Scientist: The target is a GIY-YIG domain-containing protein from Rhodobacterales.

Target sequence: MRDFDGFVGAAKDLFGELVQQELLSFEDAVKLKDTPGIYVFYEEGTPVYVGRTRKLRQRLRAHVSDSHNSASYALKRTRAAHGLAATYTKSMSRKVIATEEPYRQTFLDEIAKIKGMRIRFLEVQDPIEQYLLELLASLKFEVSLSGFDTS

Starting minibinder: QDLFFFSFDYYPYRRYAFREFFKMLKKEEKGETINPALKAVLMQMLPQIIQEDEEHDLDISFQDLLDDDDRRRDDDDDDDRRSSSDDAKKKKQ

In silico complex, binder last:
């Protein structure tokens, strides 16, 4: 029975495998089968997003859909482009950001940028290893640290 | 034992657990000592969080969950762009 240290060790090994995976175009990545694992978006050679999924193809299509509920990374980039923080108010909700100008055009532009990114994917069947690998990769690539690391 | 980890508020509970895992991974990378009791507690929580994520059909990453708490509140209101659609659409499972 593995404990924390055993799973962290496994996640470190899997991270080594992840960074050796082929960088696929978005177009080629959506042709992969719906398998569970960890994927990383690369924009111009820089890792910018770490995702976990049970169904890779379905999740990748969701990232580039015109949907404030599904295209979560495009929405996050849209907020960043406008200097906005996530909020509970309807005036700056996910729906408003995805549908109202001036944010709407940025949202569509960010979807288009994500379609141009490259992707590394590692199939990971064990859910505990998936969750720990997502966290470790986020730490190693320094993505989304502002939401995690408030001291 | 906290019988109530999953009974009162799923999103803040999951957010807390993942933040604590992230902090422990940072400490582990620095070679710092981590409380063994905390390691054990969090390792007990993780399978339950994974099960709840699967039961709620949450195929989304930590970044999505941590960066956008209003997703949960938008879901309560979200059909309001179609607002009061007589079809009270439940999320399909």
């Amino acid at each position: 029975m593995r404990d924390f240290d055993g799973f962290v060790g496994a996640a470190k090994d899997l991270f080594g495998e992840l960074v050796q995976q082929e960088l696929l175009s978005f177009e080629d990545a959506v042709k992969l089968k719906d398998t569970p694992g960890i994927y990383v978006f690369y924009e111009e050679g820089t890792p910018v997003y770490v995702g976990r999924t049970r169904k890779l193809r379905q999740r990748l299509r969701a990232h580039v859909s015109d949907s404030h509920n599904s295209a979560s990374y495009a929405l996050k980039r849209t907020r960043a482009a406008h200097g906005l923080a996530a909020t509970y108010t309807k005036s700056m909700s996910r729906k408003v950001i995805a549908t109202e100008e001036p944010y709407r055009q940025t949202f569509l532009d960010e979807i288009a940028k994500i379609k141009g990114m490259r992707i590394r994917f590692l199939e990971v069947q064990d859910p505990i290893e998936q969750y720990l690998l997502e966290l470790l990769a986020s730490l190693k690539f320094e993505v989304s640290l502002s939401g995690f690391d408030t001291s | 034992q906290d019988l109530f980890f999953f009974s009162f508020d799923y999103y803040p509970y999951r957010r807390y657990a993942f933040r604590e895992f992230f902090k422990m991974l940072k400490k582990e990378e620095k070679g710092e000592t981590i409380n063994p009791a905390l390691k054990a507690v969090l390792m007990q929580m993780l399978p339950q969080i994974i099960q709840e994520d699967e039961e709620h059909d949450l195929d989304i990453s930590f970044q999505d969950l941590l960066d956008d708490d209003d997703r949960r509140r938008d879901d309560d209101d979200d059909d309001d762009r179609r607002s009061s659609s007589d079809d009270a659409k439940k999320k399909k499972q």

Every structure and binding effect here is computed, not measured.

The first round mutates the binder with Phe22Trp, Glu28Leu and Asp78Ala. Phe22 packs against target Leu135, Leu139, Leu145 and Phe148, Glu28 pairs with target Lys12, and Asp78 with target Lys95. Do the predictions favour or disfavour this?

Colleague: Neither, it seems, so the starting design remains the running best. Trp22 keeps the hydrophobic patch, Leu28 trades its salt bridge for packing on target Phe4 and Val8, and Ala78 loses contact. Gains and losses may cancel.

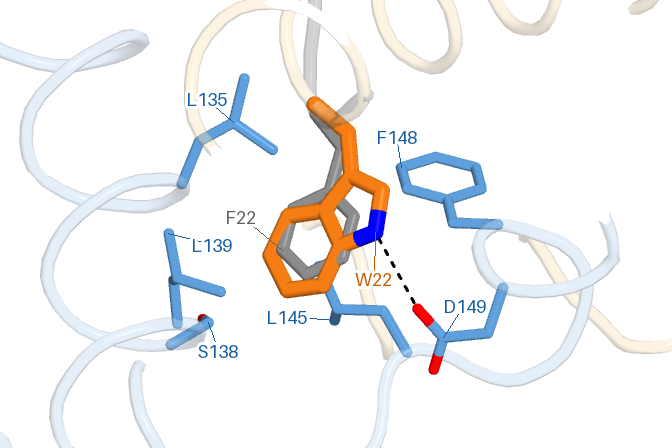
Phe22Trp near target Leu135, Leu139, Leu145 and Phe148, with the old side chain gray, the new one orange and target residues blue. Only one of the repeated predictions is pictured each time, with dashes for its possible hydrogen bonds; a bond that most other predictions lack is treated as absent in the text.

Scientist: Next come Glu29Tyr, Ile60Tyr and Ser61Lys. Glu29 pairs with target Lys140, while in the loop Ile60 grazes target Arg52 and Ser61 hydrogen-bonds to target Tyr49. What consequence is predicted?

Colleague: Binding becomes much weaker. No reliable pose emerges, so new contacts are unknown. Losing the salt bridge or crowding the loop could be responsible.

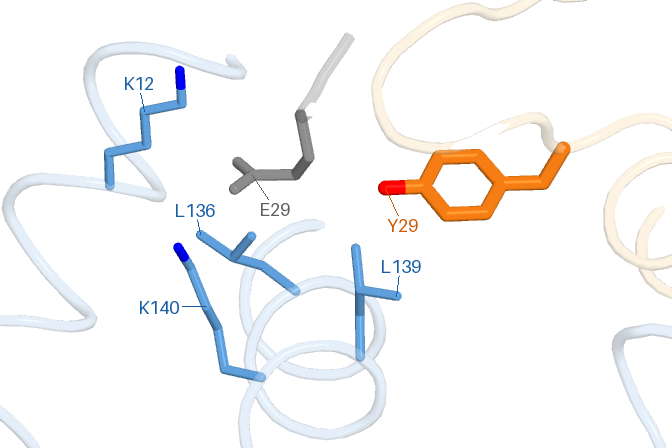
Glu29Tyr, laid onto the earlier pose, near target Leu136, Leu139 and Lys140.

Scientist: Take Glu54Gln, Asp59Tyr and Phe62Tyr. Glu54 hardly reaches the target, Asp59 hydrogen-bonds to target Thr53 and the Arg54 backbone, and Phe62 packs against target Glu134, Leu135 and Phe148. Does predicted binding go down?

Colleague: Yes, it does. Gln54 makes no lasting contact, Tyr59 rests on target Arg52 and Arg54 without those hydrogen bonds, and Tyr62 touches target Ser138 instead of Phe148. Both the loop's polar anchor and the hydrophobic packing probably suffer.

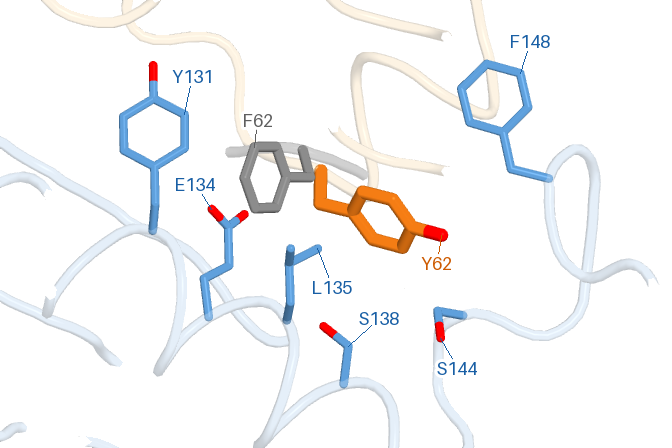
Phe62Tyr near target Glu134, Leu135, Ser138 and Phe148.

Scientist: Now Ile50Met, Ser61Leu and Gln63Trp. Ile50 sits on target Pro127, Ile128 and Tyr131. Ser61 hydrogen-bonds to target Tyr49, and Gln63 to target Ser144 and the Val50 backbone. Which bin do the predictions choose: stronger, weaker or no change?

Colleague: Weaker, by a wide margin. The binder shifts, Met50 loses target Ile128, and neither Leu61 nor Trp63 holds a contact. Bulky, greasy side chains probably fit poorly beside this target strand.

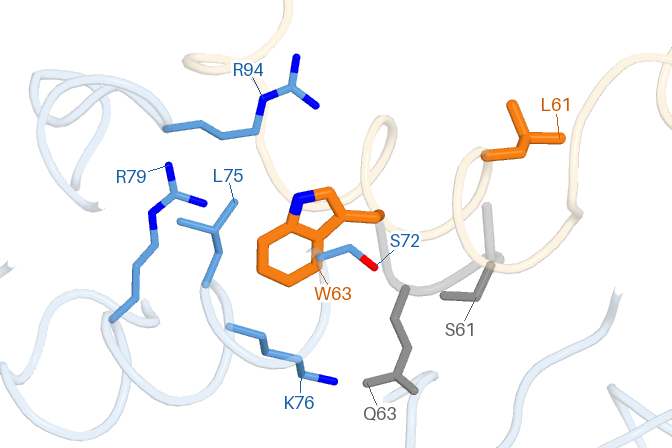
Gln63Trp and Ser61Leu, with the old binder laid onto the new pose, and target Ser72, Lys76, Arg79 and Arg94.

Scientist: Consider Phe62Val and Gln63Ser, at the start of the binder's third helix. Phe62 lies against target Glu134, Leu135 and Phe148, and Gln63 against target Tyr49 and Ser144. Does this variant lose predicted affinity?

Colleague: No, it gains affinity and becomes the running best. Val62 packs against target Tyr131, Glu134 and Phe148, and both new residues make backbone hydrogen bonds to Glu134. Smaller side chains may let the helix seat more closely, though neither mutation can be credited alone.

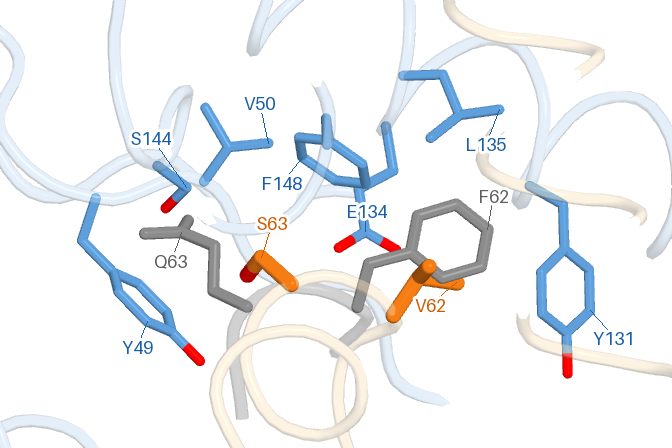
Phe62Val and Gln63Ser near target Tyr49, Tyr131, Glu134 and Phe148.

Scientist: Then Pro47Ala, Leu58Ile and Lys92Ala. Pro47 brushes target Ile128, Leu58 has a backbone hydrogen bond to target Arg54, and Lys92 has no partner. Before I order this, is it expected to hurt binding?

Colleague: No, it is predicted to help, and the running best now carries these three plus Val62 and Ser63. The new residues make little or no contact, but binder Met43 gains target Ile128, and binder Leu46 and Ile49 gain target Tyr131. Removing a proline may regularise the second helix, though that is only an inference.

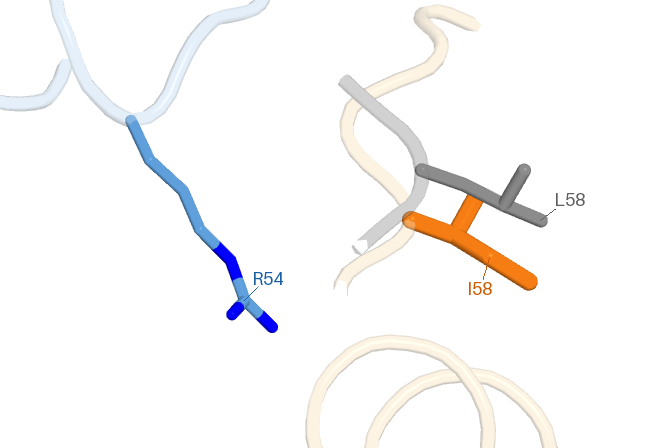
Leu58Ile beside target Arg54.

Scientist: On that design, take Lys26Met, Glu54Met and Ile58Glu. Lys26 lies against target Leu139, while Glu54 and Ile58 skim target Arg54. Is binding favoured or disfavoured?

Colleague: Disfavoured in the prediction, so the running best stands. Met26 adds target Thr150, Met54 stays marginal, and Glu58 makes a backbone hydrogen bond to target Arg54. The cost may lie elsewhere: binder Asp59 loses its salt bridge to target Arg52, and binder Ser63 a hydrogen bond to target Glu134.

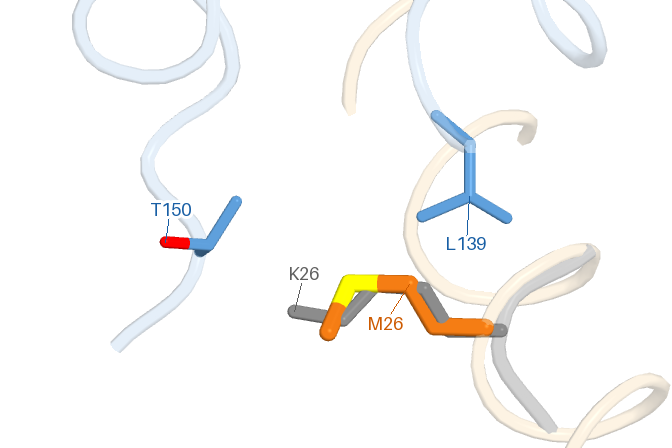
Lys26Met near target Leu139 and Thr150.

Scientist: What consequence do Phe22Arg, Ile50Leu and Asp80Asn have? Phe22 covers target Leu139, Leu145 and Phe148, Ile50 covers target Pro127, Ile128 and Tyr131, and Asp80 has no partner.

Colleague: Predicted binding weakens. The pose moves and Arg22 loses target Leu145 and Phe148, while Leu50 keeps its partners and Asn80 stays free. A charge probably suits this oily patch less than an aromatic ring does.

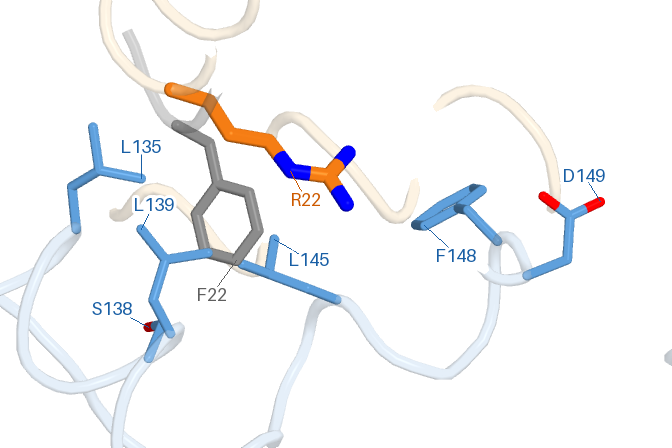
Phe22Arg near target Leu135, Leu139, Leu145 and Phe148.

Scientist: Here are Asp64Glu, Asp70Ala and Asp80Glu. Asp64 engages target Tyr49, Arg59 and Ser72, Asp70 pairs with target Arg79 and Arg94, and Asp80 is free. Does modelled binding drop?

Colleague: No, it stays about level, and the running best is unchanged. Glu64 keeps target Arg59 and Ser72, Ala70 gives up both salt bridges, and Glu80 finds no partner. Those bridges may add little, perhaps because water competes for the charges.

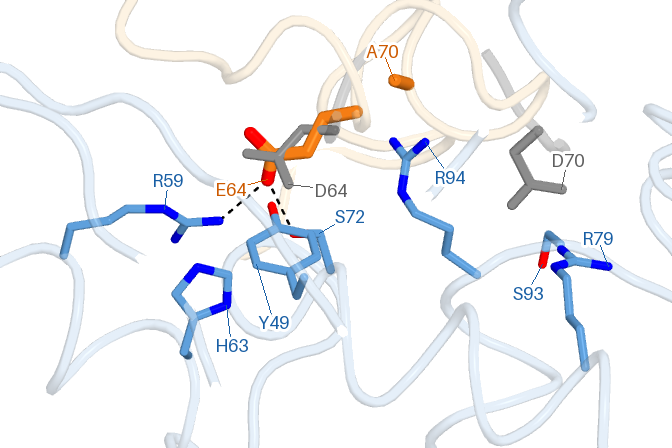
Asp64Glu and Asp70Ala near target Arg59, Ser72, Arg79 and Arg94.

Scientist: Sort Glu29Asp, Ile60Lys and Asp70Glu into stronger, weaker or no change. Glu29 pairs with target Lys140, Ile60 has a backbone hydrogen bond to target Arg52, and Asp70 pairs with target Arg79 and Arg94.

Colleague: Weaker, as computed. Asp29 and Lys60 keep those bonds, while Glu70 loses its bridges. Since the Ala70 variant tolerates that loss, a likelier cause may be placing positive Lys60 near target Arg52.

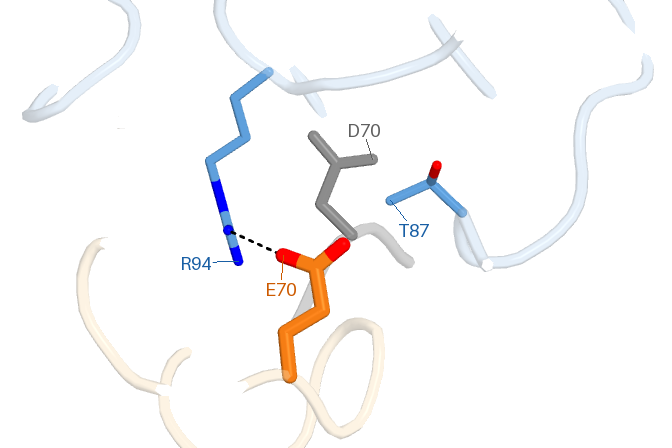
Asp70Glu, with the old binder laid onto the new pose, near target Thr87 and Arg94.

Scientist: Next are Arg19Thr, Met24Ala and Ser83Tyr. Arg19 hydrogen-bonds to the target's Gly147 backbone and rests on its Phe148 and Thr150. Met24 touches target Phe4, and Ser83 has no partner. Is affinity lost?

Colleague: No, predicted affinity is roughly preserved, with no new running best. Thr19 still reaches target Phe148, Ala24 still meets target Phe4, and Tyr83 stays free. Long side chains seem optional at 19 and 24.

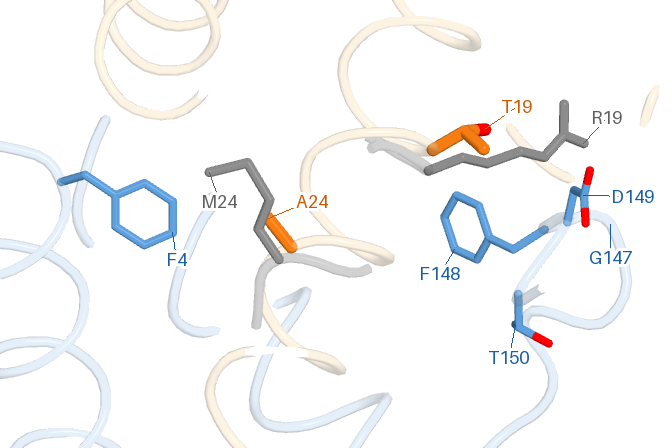
Arg19Thr and Met24Ala near target Phe4, Gly147, Phe148 and Thr150.

Scientist: Leu66 packs against target Gly147 and Phe148, and Asp78 now lacks a steady partner. Would ordering Leu66Ile with Asp78Tyr set binding back?

Colleague: No, it is essentially neutral in the model and isn't carried forward. Ile66 keeps both contacts and Tyr78 makes none. Either branched hydrophobic side chain apparently serves at 66.

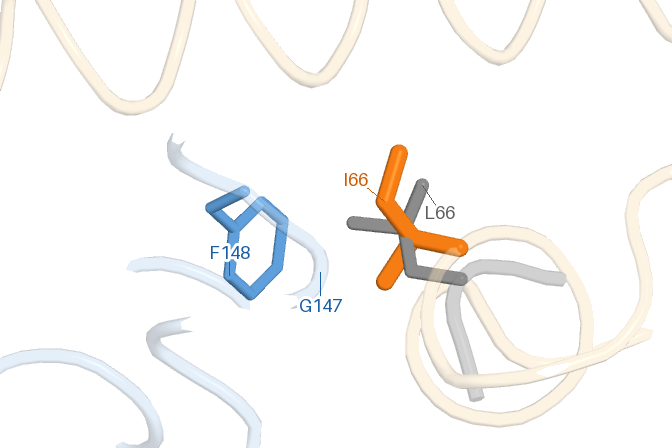
Leu66Ile beside target Gly147 and Phe148.

Scientist: Do Phe22Tyr, Glu28Leu and Asp68Ile favour binding or disfavour it? Phe22 sits on target Leu139, Leu145 and Phe148, Glu28 pairs with target Lys12, and Asp68 with target Arg79 and Arg94.

Colleague: Neither, by the predictions, so the running best stays. Although the pose shifts, Tyr22 holds the patch and adds target Leu135. Leu28 packs against target Phe4 and Val8, and Ile68 loses its bridges. Again an aromatic seems sufficient at 22, and these charge pairs look replaceable.

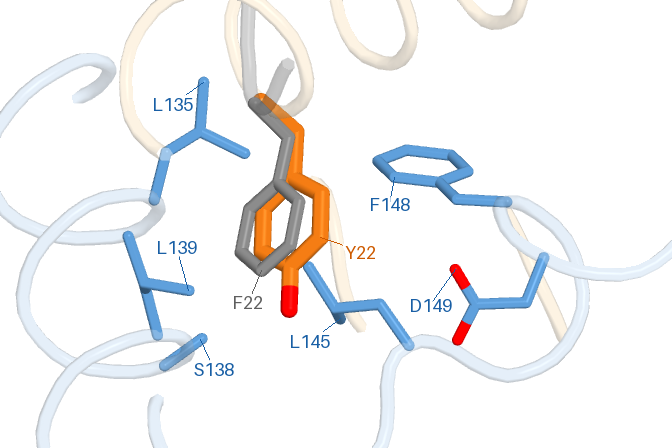
Phe22Tyr near target Leu135, Leu139, Leu145 and Phe148.

Scientist: What follows from Arg14Ile, Arg73Asp and Asp87Leu? Arg14 grazes target Tyr131, and the others have no lasting contact.

Colleague: Binding is predicted to weaken. Ile14 and Leu87 have no partners, and Asp73 just brushes target Tyr88 and Lys90. Binder Leu25 and Ile49 lose some packing, but the mutated residues' own contacts don't explain the result.

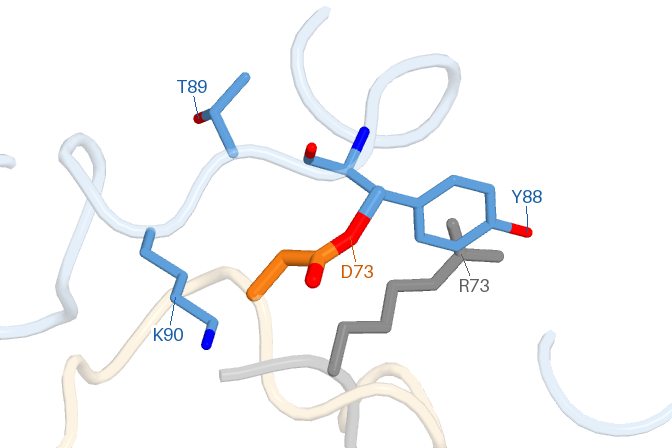
Arg73Asp near target Tyr88 and Lys90.

Scientist: Phe21 nestles among target Phe4, Leu132 and Leu135, while Arg72 has no partner. After Phe21Glu and Arg72Glu, does binding go down?

Colleague: Yes, the prediction falls. The binder moves, Glu21 retains only target Leu135, and Glu72 remains free. Putting a carboxylate in a hydrophobic pocket is the probable cost.

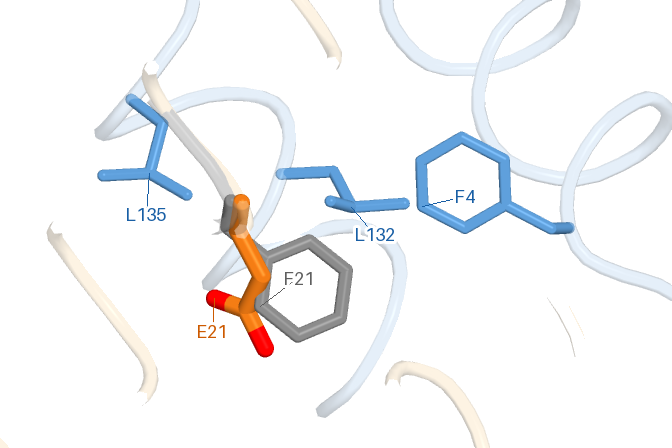
Phe21Glu near target Phe4, Leu132 and Leu135.

Scientist: Which bin takes Ser61Thr, Ser63Tyr and Arg73Phe: stronger, weaker or no change? Ser61 sits against target Gly51, Ser63 hydrogen-bonds to target Glu134 and the Val50 backbone, and Arg73 is free.

Colleague: Weaker predicted binding, despite new contacts. Thr61 hydrogen-bonds to target Tyr49, Phe73 rests on target Tyr88, Thr89 and Lys90, and Tyr63 reaches target Lys76 and Ser144. But Tyr63 keeps only its backbone hydrogen bond to Glu134. As with Trp63, a large ring probably disrupts a site suited to serine.

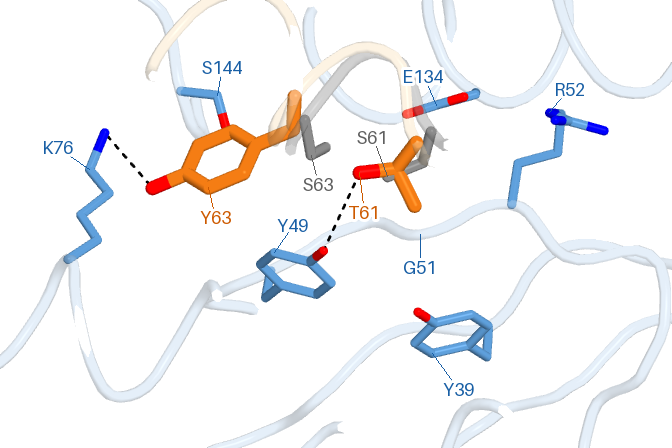
Ser63Tyr and Ser61Thr near target Tyr49, Gly51, Lys76 and Glu134.

Scientist: Which design is best overall?

Colleague: The one carrying Pro47Ala, Leu58Ile, Phe62Val, Gln63Ser and Lys92Ala. Its predicted binding is far better than the starting design's, and its interface is modelled with confidence.

Final sequence: QDLFFFSFDYYPYRRYAFREFFKMLKKEEKGETINPALKAVLMQMLAQIIQEDEEHDIDISVSDLLDDDDRRRDDDDDDDRRSSSDDAKKKAQ

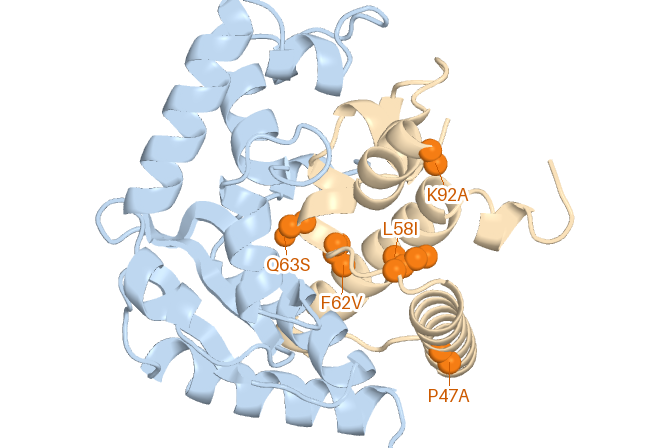
The final complex, with the target pale blue, the binder pale orange and side chains differing from the start as orange spheres.

Scientist: So what does this target want from a binder?

Colleague: The predictions favour hydrophobic cover for its helices. Binder Phe21, Leu25 and an aromatic at 22 span target Phe4, Val8, Leu135, Leu139 and Phe148. A proline-free second helix sets Met43, Leu46, Ile49 and Ile50 around target Ile128 and Tyr131.

Near the target's strand and Glu134, they favour compact binder residues: Asp59 for its polar bonds, serines at 61 and 63, and valine at 62. An acid at 64 complements target Arg59, while the salt bridges from binder positions 28, 68 and 70 appear dispensable.

They disfavour charges at 21 and 22, bulk at 61 and 63, and possibly lysine at 60. Because every round combines mutations, these preferences for individual positions remain inferences.